# Substitutions in a nanobody designed against Nephrocystin 1

The target was Nephrocystin 1.

Target sequence: MLARRQRDPLQALRRRNQELKQQVDSLLSESQLKEALEPNKRQHIYQRCIQLKQAIDENKNALQKLSKADESAPVANYNQRKEEEHTLLDKLTQQLQGLAVTISRENITEYASFLPFFFLF

Starting nanobody, numbered sequentially rather than by an antibody scheme: QWQLVESGGGLVQAGGSLRLSCTASGFTFSEVLMGWYRQTAGNEREWVAFIFKSGSTSYADSVKGRFTISRDNAKNTVYLQMNSLKPEDTAVYYCAALYFREARTSWGQGTPVTVSS

Every structure and effect described here came from computational prediction, and none was measured.

## 1. F50T and S54Y

In the binder's CDR2 loop, F50 rested against target L37 and T102, and S54 hydrogen-bonded to target E30. For the F50T/S54Y variant, predicted affinity fell sharply relative to the starting design.

No reliable pose emerged. Threonine may have been too small to cover the same surface, or tyrosine too large for serine's place.

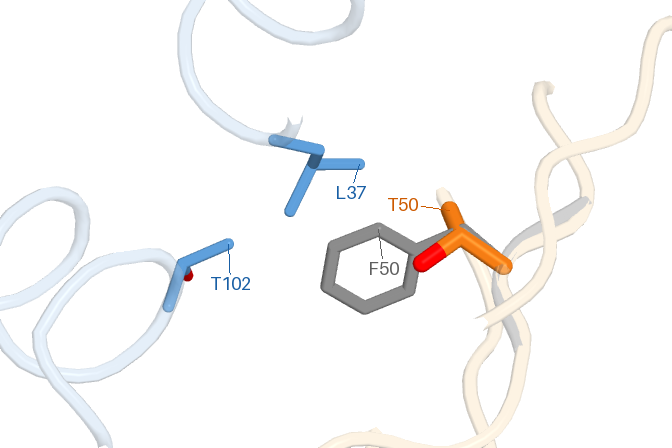
F50T laid onto the earlier pose near target L37 and T102, with the old side chain gray, the new one orange and target residues blue. Throughout, dashed lines are the polar contacts of just the one model drawn; a bond that most other predictions lack is treated as absent in the text.

## 2. F100W and A103S

In CDR3, F100 lay among target L28, L33, G98, L99 and T102, its backbone hydrogen-bonded to target Q95. Binder A103 touched target Q94 and Q95. The computed effect of F100W with A103S on binding was strongly detrimental.

The binder could not be placed with confidence. Tryptophan's larger ring may have fitted the leucine-rich patch poorly, although serine could have contributed.

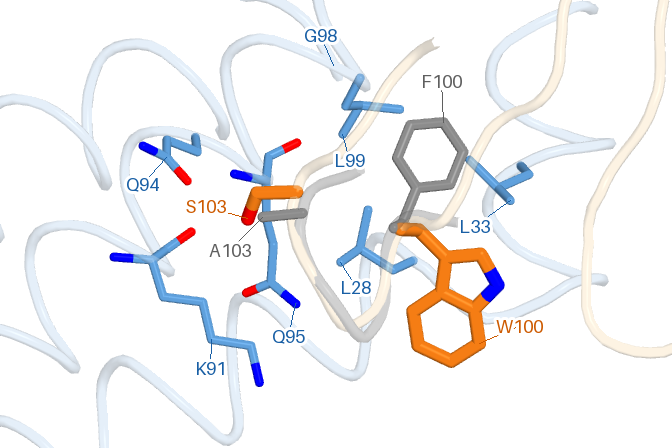
F100W and A103S laid onto the earlier pose, with target L28, L33, Q94, Q95 and L99.

## 3. F52V and S54A

These substitutions shortened binder F52, which lay against target E30, L33 and K34, and binder S54, the partner of target E30. Relative to the starting design, modelled affinity was greatly lowered.

The new contacts were uncertain. Valine offers less surface than phenylalanine and alanine has no hydroxyl, so both packing and hydrogen bonding may have suffered.

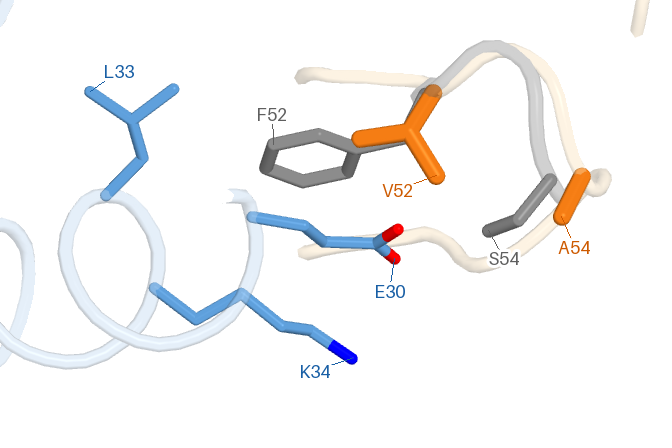
F52V and S54A laid onto the earlier pose beside target E30, L33 and K34.

## 4. F52R and A103M

F52R replaced the ring beside target E30, L33 and K34, while A103M lengthened the side chain facing target Q94 and Q95. The pair seemed to leave predicted affinity far lower.

There was no dependable pose. Arginine might in principle pair with target E30, but it may have replaced the ring's nonpolar surface poorly. Methionine may also have crowded the target helix.

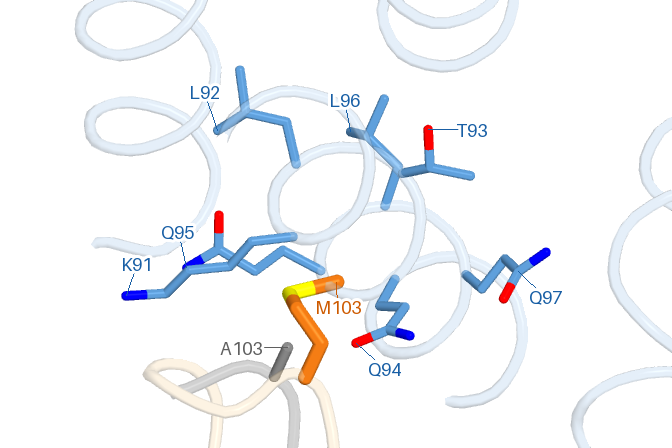
A103M laid onto the earlier pose near target K91, Q94 and Q95.

## 5. F100I and R101Y

Binder F100 occupied the leucine patch, and its neighbor R101 made backbone hydrogen bonds to target K91 and Q95. In the screen, F100I with R101Y was predicted to weaken binding severely.

The complex could not be modelled reliably. Isoleucine is hydrophobic, but it branches close to the backbone and perhaps lacked the necessary reach. Tyrosine's share was unknown.

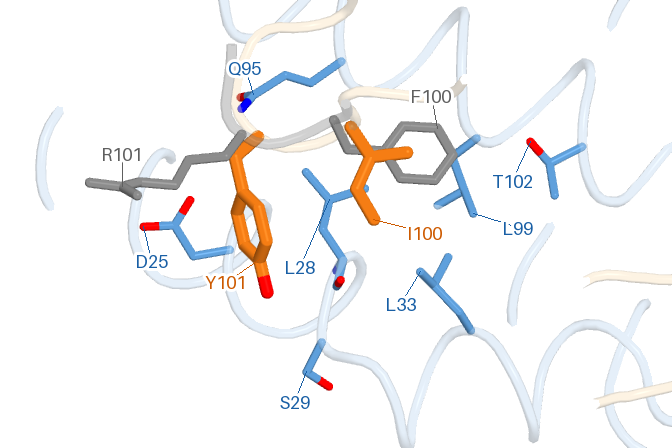
F100I and R101Y laid onto the earlier pose, with target D25, L28, L33, Q95 and L99.

## 6. F100M and E102W

F100M put a flexible side chain in place of the ring on the leucine patch, and E102W replaced the glutamate that formed a salt bridge with target K91. This variant was expected to bind much less strongly.

Its pose was uncertain. Tryptophan cannot form that salt bridge, a plausible cause, but this variant did not separate the two substitutions.

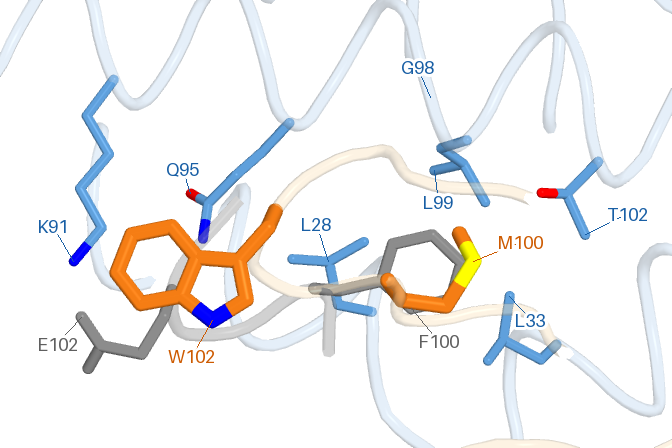
F100M and E102W with target L28, L33, K91 and L99.

## 7. S56P and R101K

In CDR2, S56 hydrogen-bonded to target K34, while in CDR3, R101 made its backbone bonds to target K91 and Q95. For the S56P/R101K variant, predicted affinity stayed about level, and the starting design was retained.

The binder, however, sat differently. Its P56 grazed target S104, and its K101 made a backbone hydrogen bond to target K53. The similar outcome therefore said little about how these residues suited the original site.

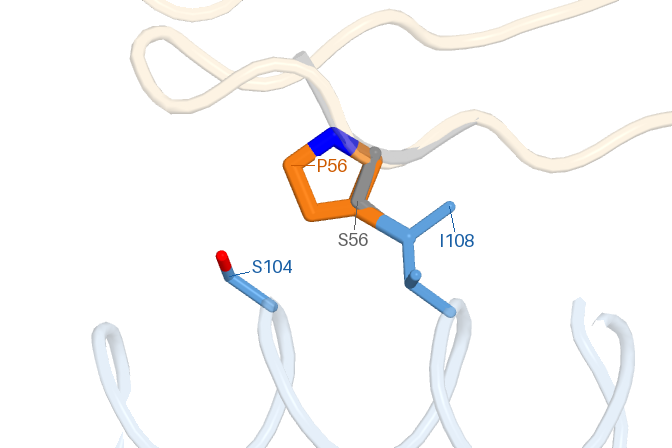
S56P near target S104 and I108, with the old binder laid onto the new pose.

## 8. S58R and F100W

In CDR2, S58 only brushed target K34 and L37, whereas binder F100 contacted the leucine patch extensively. The modelled effect of S58R with F100W was highly unfavorable.

No trustworthy pose resulted. A second loss involving F100W supported the idea that tryptophan was too bulky, though arginine could also have been repelled by target K34.

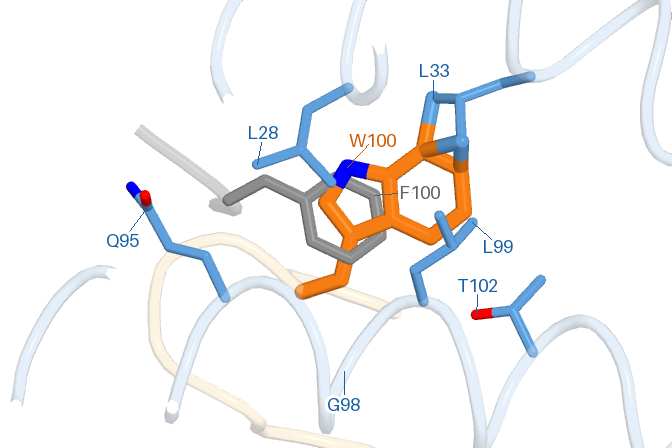
F100W with target L28, L33, G98, L99 and T102.

## 9. L98I and R101Q

Both substitutions fell in CDR3, where L98 lightly touched target T102 and R101 made backbone bonds to target K91 and Q95. Computed affinity was raised, and L98I and R101Q were carried forward in the best design so far.

Binder I98 still only grazed target T102, and Q101 kept the same backbone bonds, which need no particular side chain. The contacts did not explain the gain.

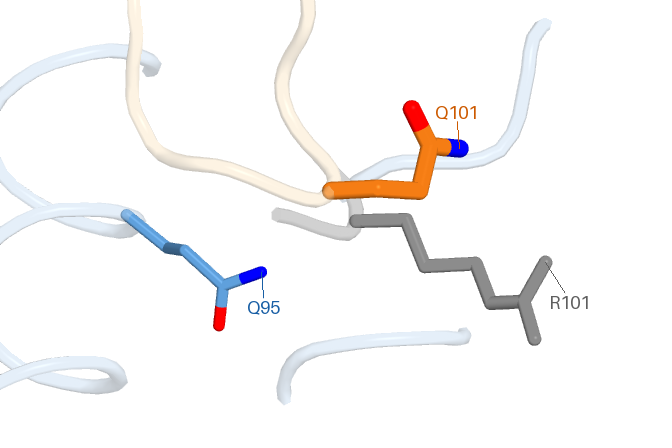
R101Q beside target Q95.

## 10. S54R and F100L

S54R replaced the hydroxyl bonded to target E30, and F100L replaced the ring on the leucine patch. Together they appeared to leave predicted affinity far below that of the best design so far.

The binder's placement was unresolved. Arginine may have been too long for serine's close contact, or branched leucine may have matched the patch poorly.

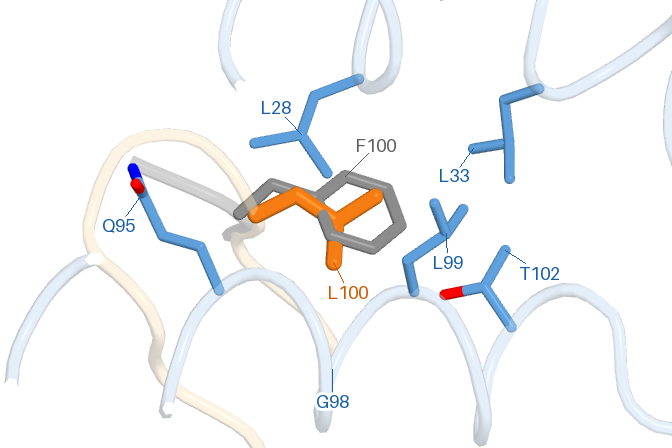
F100L with target L28, L33, L99 and T102.

## 11. S58A and F100M

Binder S58 skimmed target K34 and L37, and F100 still covered the target's leucine patch. S58A with F100M was predicted to strengthen binding, and both joined the best design so far.

Binder A58 brushed only target L37. M100 packed against target L28, L33, L99 and T102, without the former G98 contact or backbone bond to Q95. Binder Q101 lost its bond to target K91, and A103 its contact with target Q95. Meanwhile, the binder's framework gained contacts: Y37 with target R105 and E106, and W107 with target E106.

Flexible, unbranched methionine may have let the binder settle toward this target loop, although S58A could share the credit. In hindsight, E102W became the likelier cause of the loss in variant 6.

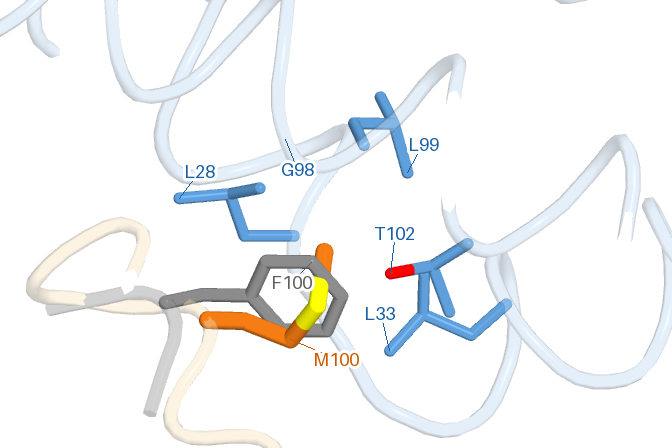
F100M with target L28, L33, G98, L99 and T102.

## 12. M100R and Q101S

Binder M100 now lay on target L28, L33, L99 and T102, and Q101 kept a backbone bond to target Q95. For the M100R/Q101S variant, predicted affinity dropped steeply.

No reliable complex was obtained. Burying a charge among leucines is costly, which made arginine the more obvious suspect without clearing serine.

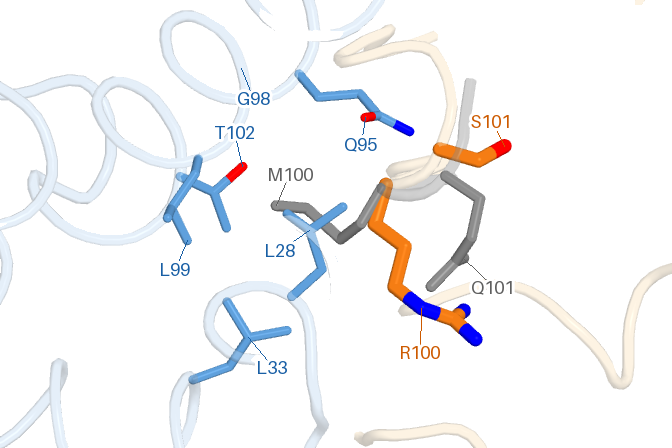
M100R and Q101S laid onto the earlier pose, with target L28, L33, Q95 and L99.

## 13. F50Q and F52L

This variant replaced two CDR2 rings: F50, against target L37 and T102, and F52, against target E30, L33 and K34. The predicted effect on binding was very damaging.

The new contacts could not be trusted. As in earlier variants that gave up either ring, the loss of broad aromatic packing was a likely reason.

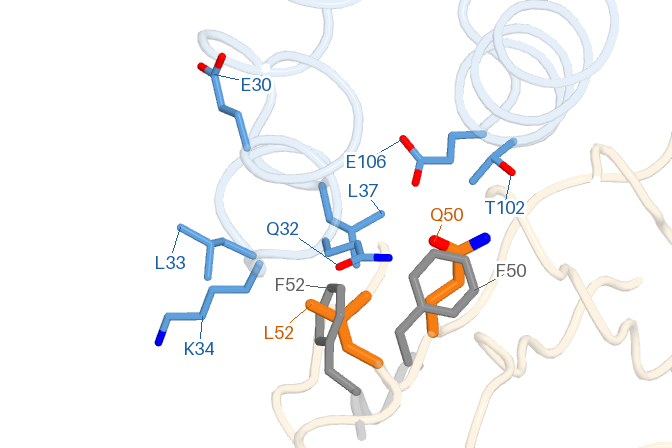
F50Q and F52L with target E30, L33, K34, L37 and T102.

## 14. S54R and M100Q

S54R again replaced the partner of target E30, while M100Q changed the residue on the leucine patch. Relative to the best design so far, modelled affinity was lowered drastically.

The pose was again uncertain. Glutamine resembles methionine in length, but leucine side chains offer its amide no hydrogen bonds. S54R, also present in variant 10, could equally have been responsible.

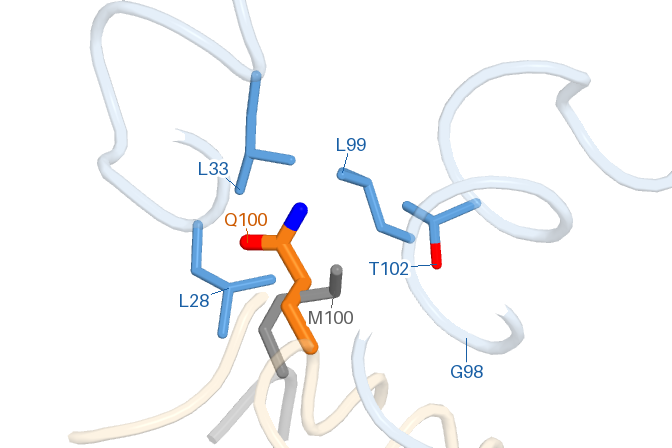
M100Q laid onto the earlier pose near target L28, L33, L99 and T102.

## 15. F50W and Y99N

Binder F50 contacted target L37 and T102, whereas Y99 in CDR3 had no consistent target partner. F50W with Y99N seemed to leave predicted affinity higher, and both were carried forward.

Binder W50 lay against target T102 and R105, and I98 now packed against target T102 as well. Binder N99 still made no steady contact. The larger ring plausibly helped by spanning the target's helix and adjoining loop, though an indirect effect of Y99N remained possible.

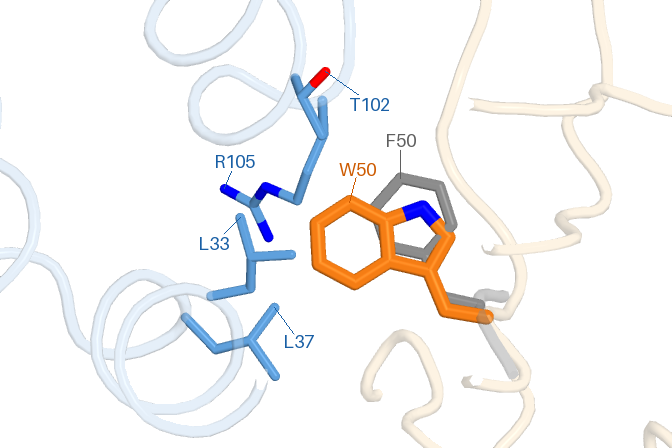
F50W with target L33, L37, T102 and R105.

## 16. M100F and Q101R

These substitutions restored two starting residues, replacing M100 on the leucine patch and Q101, which had a backbone bond to target Q95. They were predicted to weaken binding greatly relative to the best design so far.

Binder F100 covered the patch, including target G98, and R101 kept the backbone bond. The losses lay in the binder's framework: Y37 left target E106, W47 left target R105, and E44 lost its hydrogen bond to the backbone of target I108. The restored pair may have fitted locally while holding the framework away from the target.

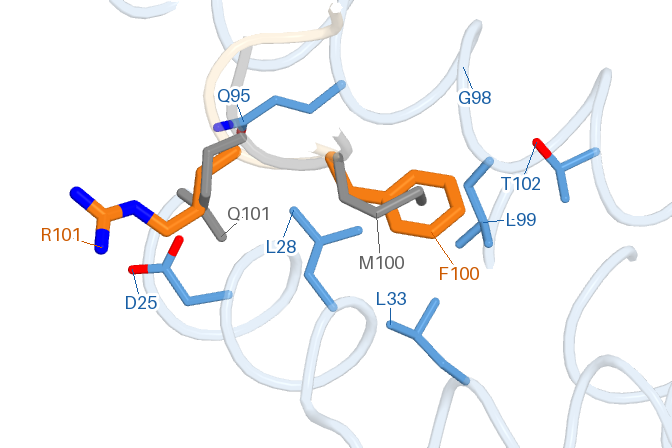
M100F and Q101R with target D25, L28, L33, Q95, G98 and L99.

## 17. W50Y and S54H

Binder W50 rested on target T102 and R105, and S54 still bonded to target E30. The W50Y/S54H variant was expected to bind far less strongly.

No convincing pose was found. Tyrosine's smaller ring and polar hydroxyl may have suited the site poorly, or histidine may have disrupted the bond to target E30.

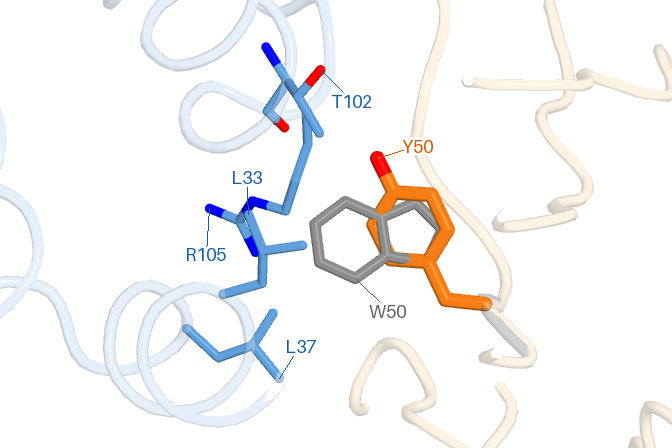
W50Y laid onto the earlier pose near target L33, L37, T102 and R105.

## The final design and what the predictions favored

Variant 15 was the best overall. It carried F50W, S58A, L98I, Y99N, F100M and R101Q, and was predicted to bind far better than the starting design, with a confidently modelled interface.

Final sequence: QWQLVESGGGLVQAGGSLRLSCTASGFTFSEVLMGWYRQTAGNEREWVAWIFKSGSTAYADSVKGRFTISRDNAKNTVYLQMNSLKPEDTAVYYCAAINMQEARTSWGQGTPVTVSS

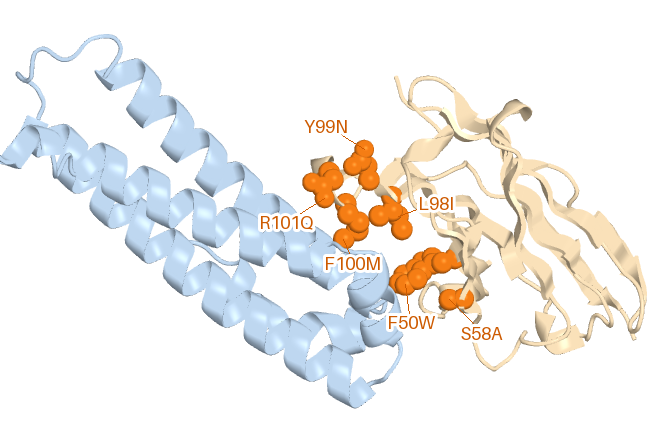
The final complex, with the target pale blue, the binder pale orange and side chains that differ from the start as orange spheres.

Because substitutions always came in pairs, the preferences of single positions remained inferences. In CDR3, the predictions favored a flexible hydrophobic residue, M100, on target L28, L33, L99 and T102. Around it, they favored binder I98 against target T102, neutral Q101 with a backbone bond to target Q95, acidic E102 opposite target K91, and small A103 against target Q94 and Q95.

In CDR2, they favored aromatic rings, with W50 on target T102 and R105 and F52 on target E30, L33 and K34. The small polar residues S54 and S56 supplied hydrogen bonds to target E30 and K34, respectively. Framework residues Y37, E44, W47 and W107 extended the interface across target L37, R105, E106, I108 and T109.

The changes to avoid, by these predictions, were nonaromatic residues at binder positions 50 and 52, replacement of S54, loss of the charge at 102, and charged, polar, branched aliphatic or oversized side chains at 100. The predictions also disfavored a CDR3 that fitted its own patch at the expense of the framework's contacts.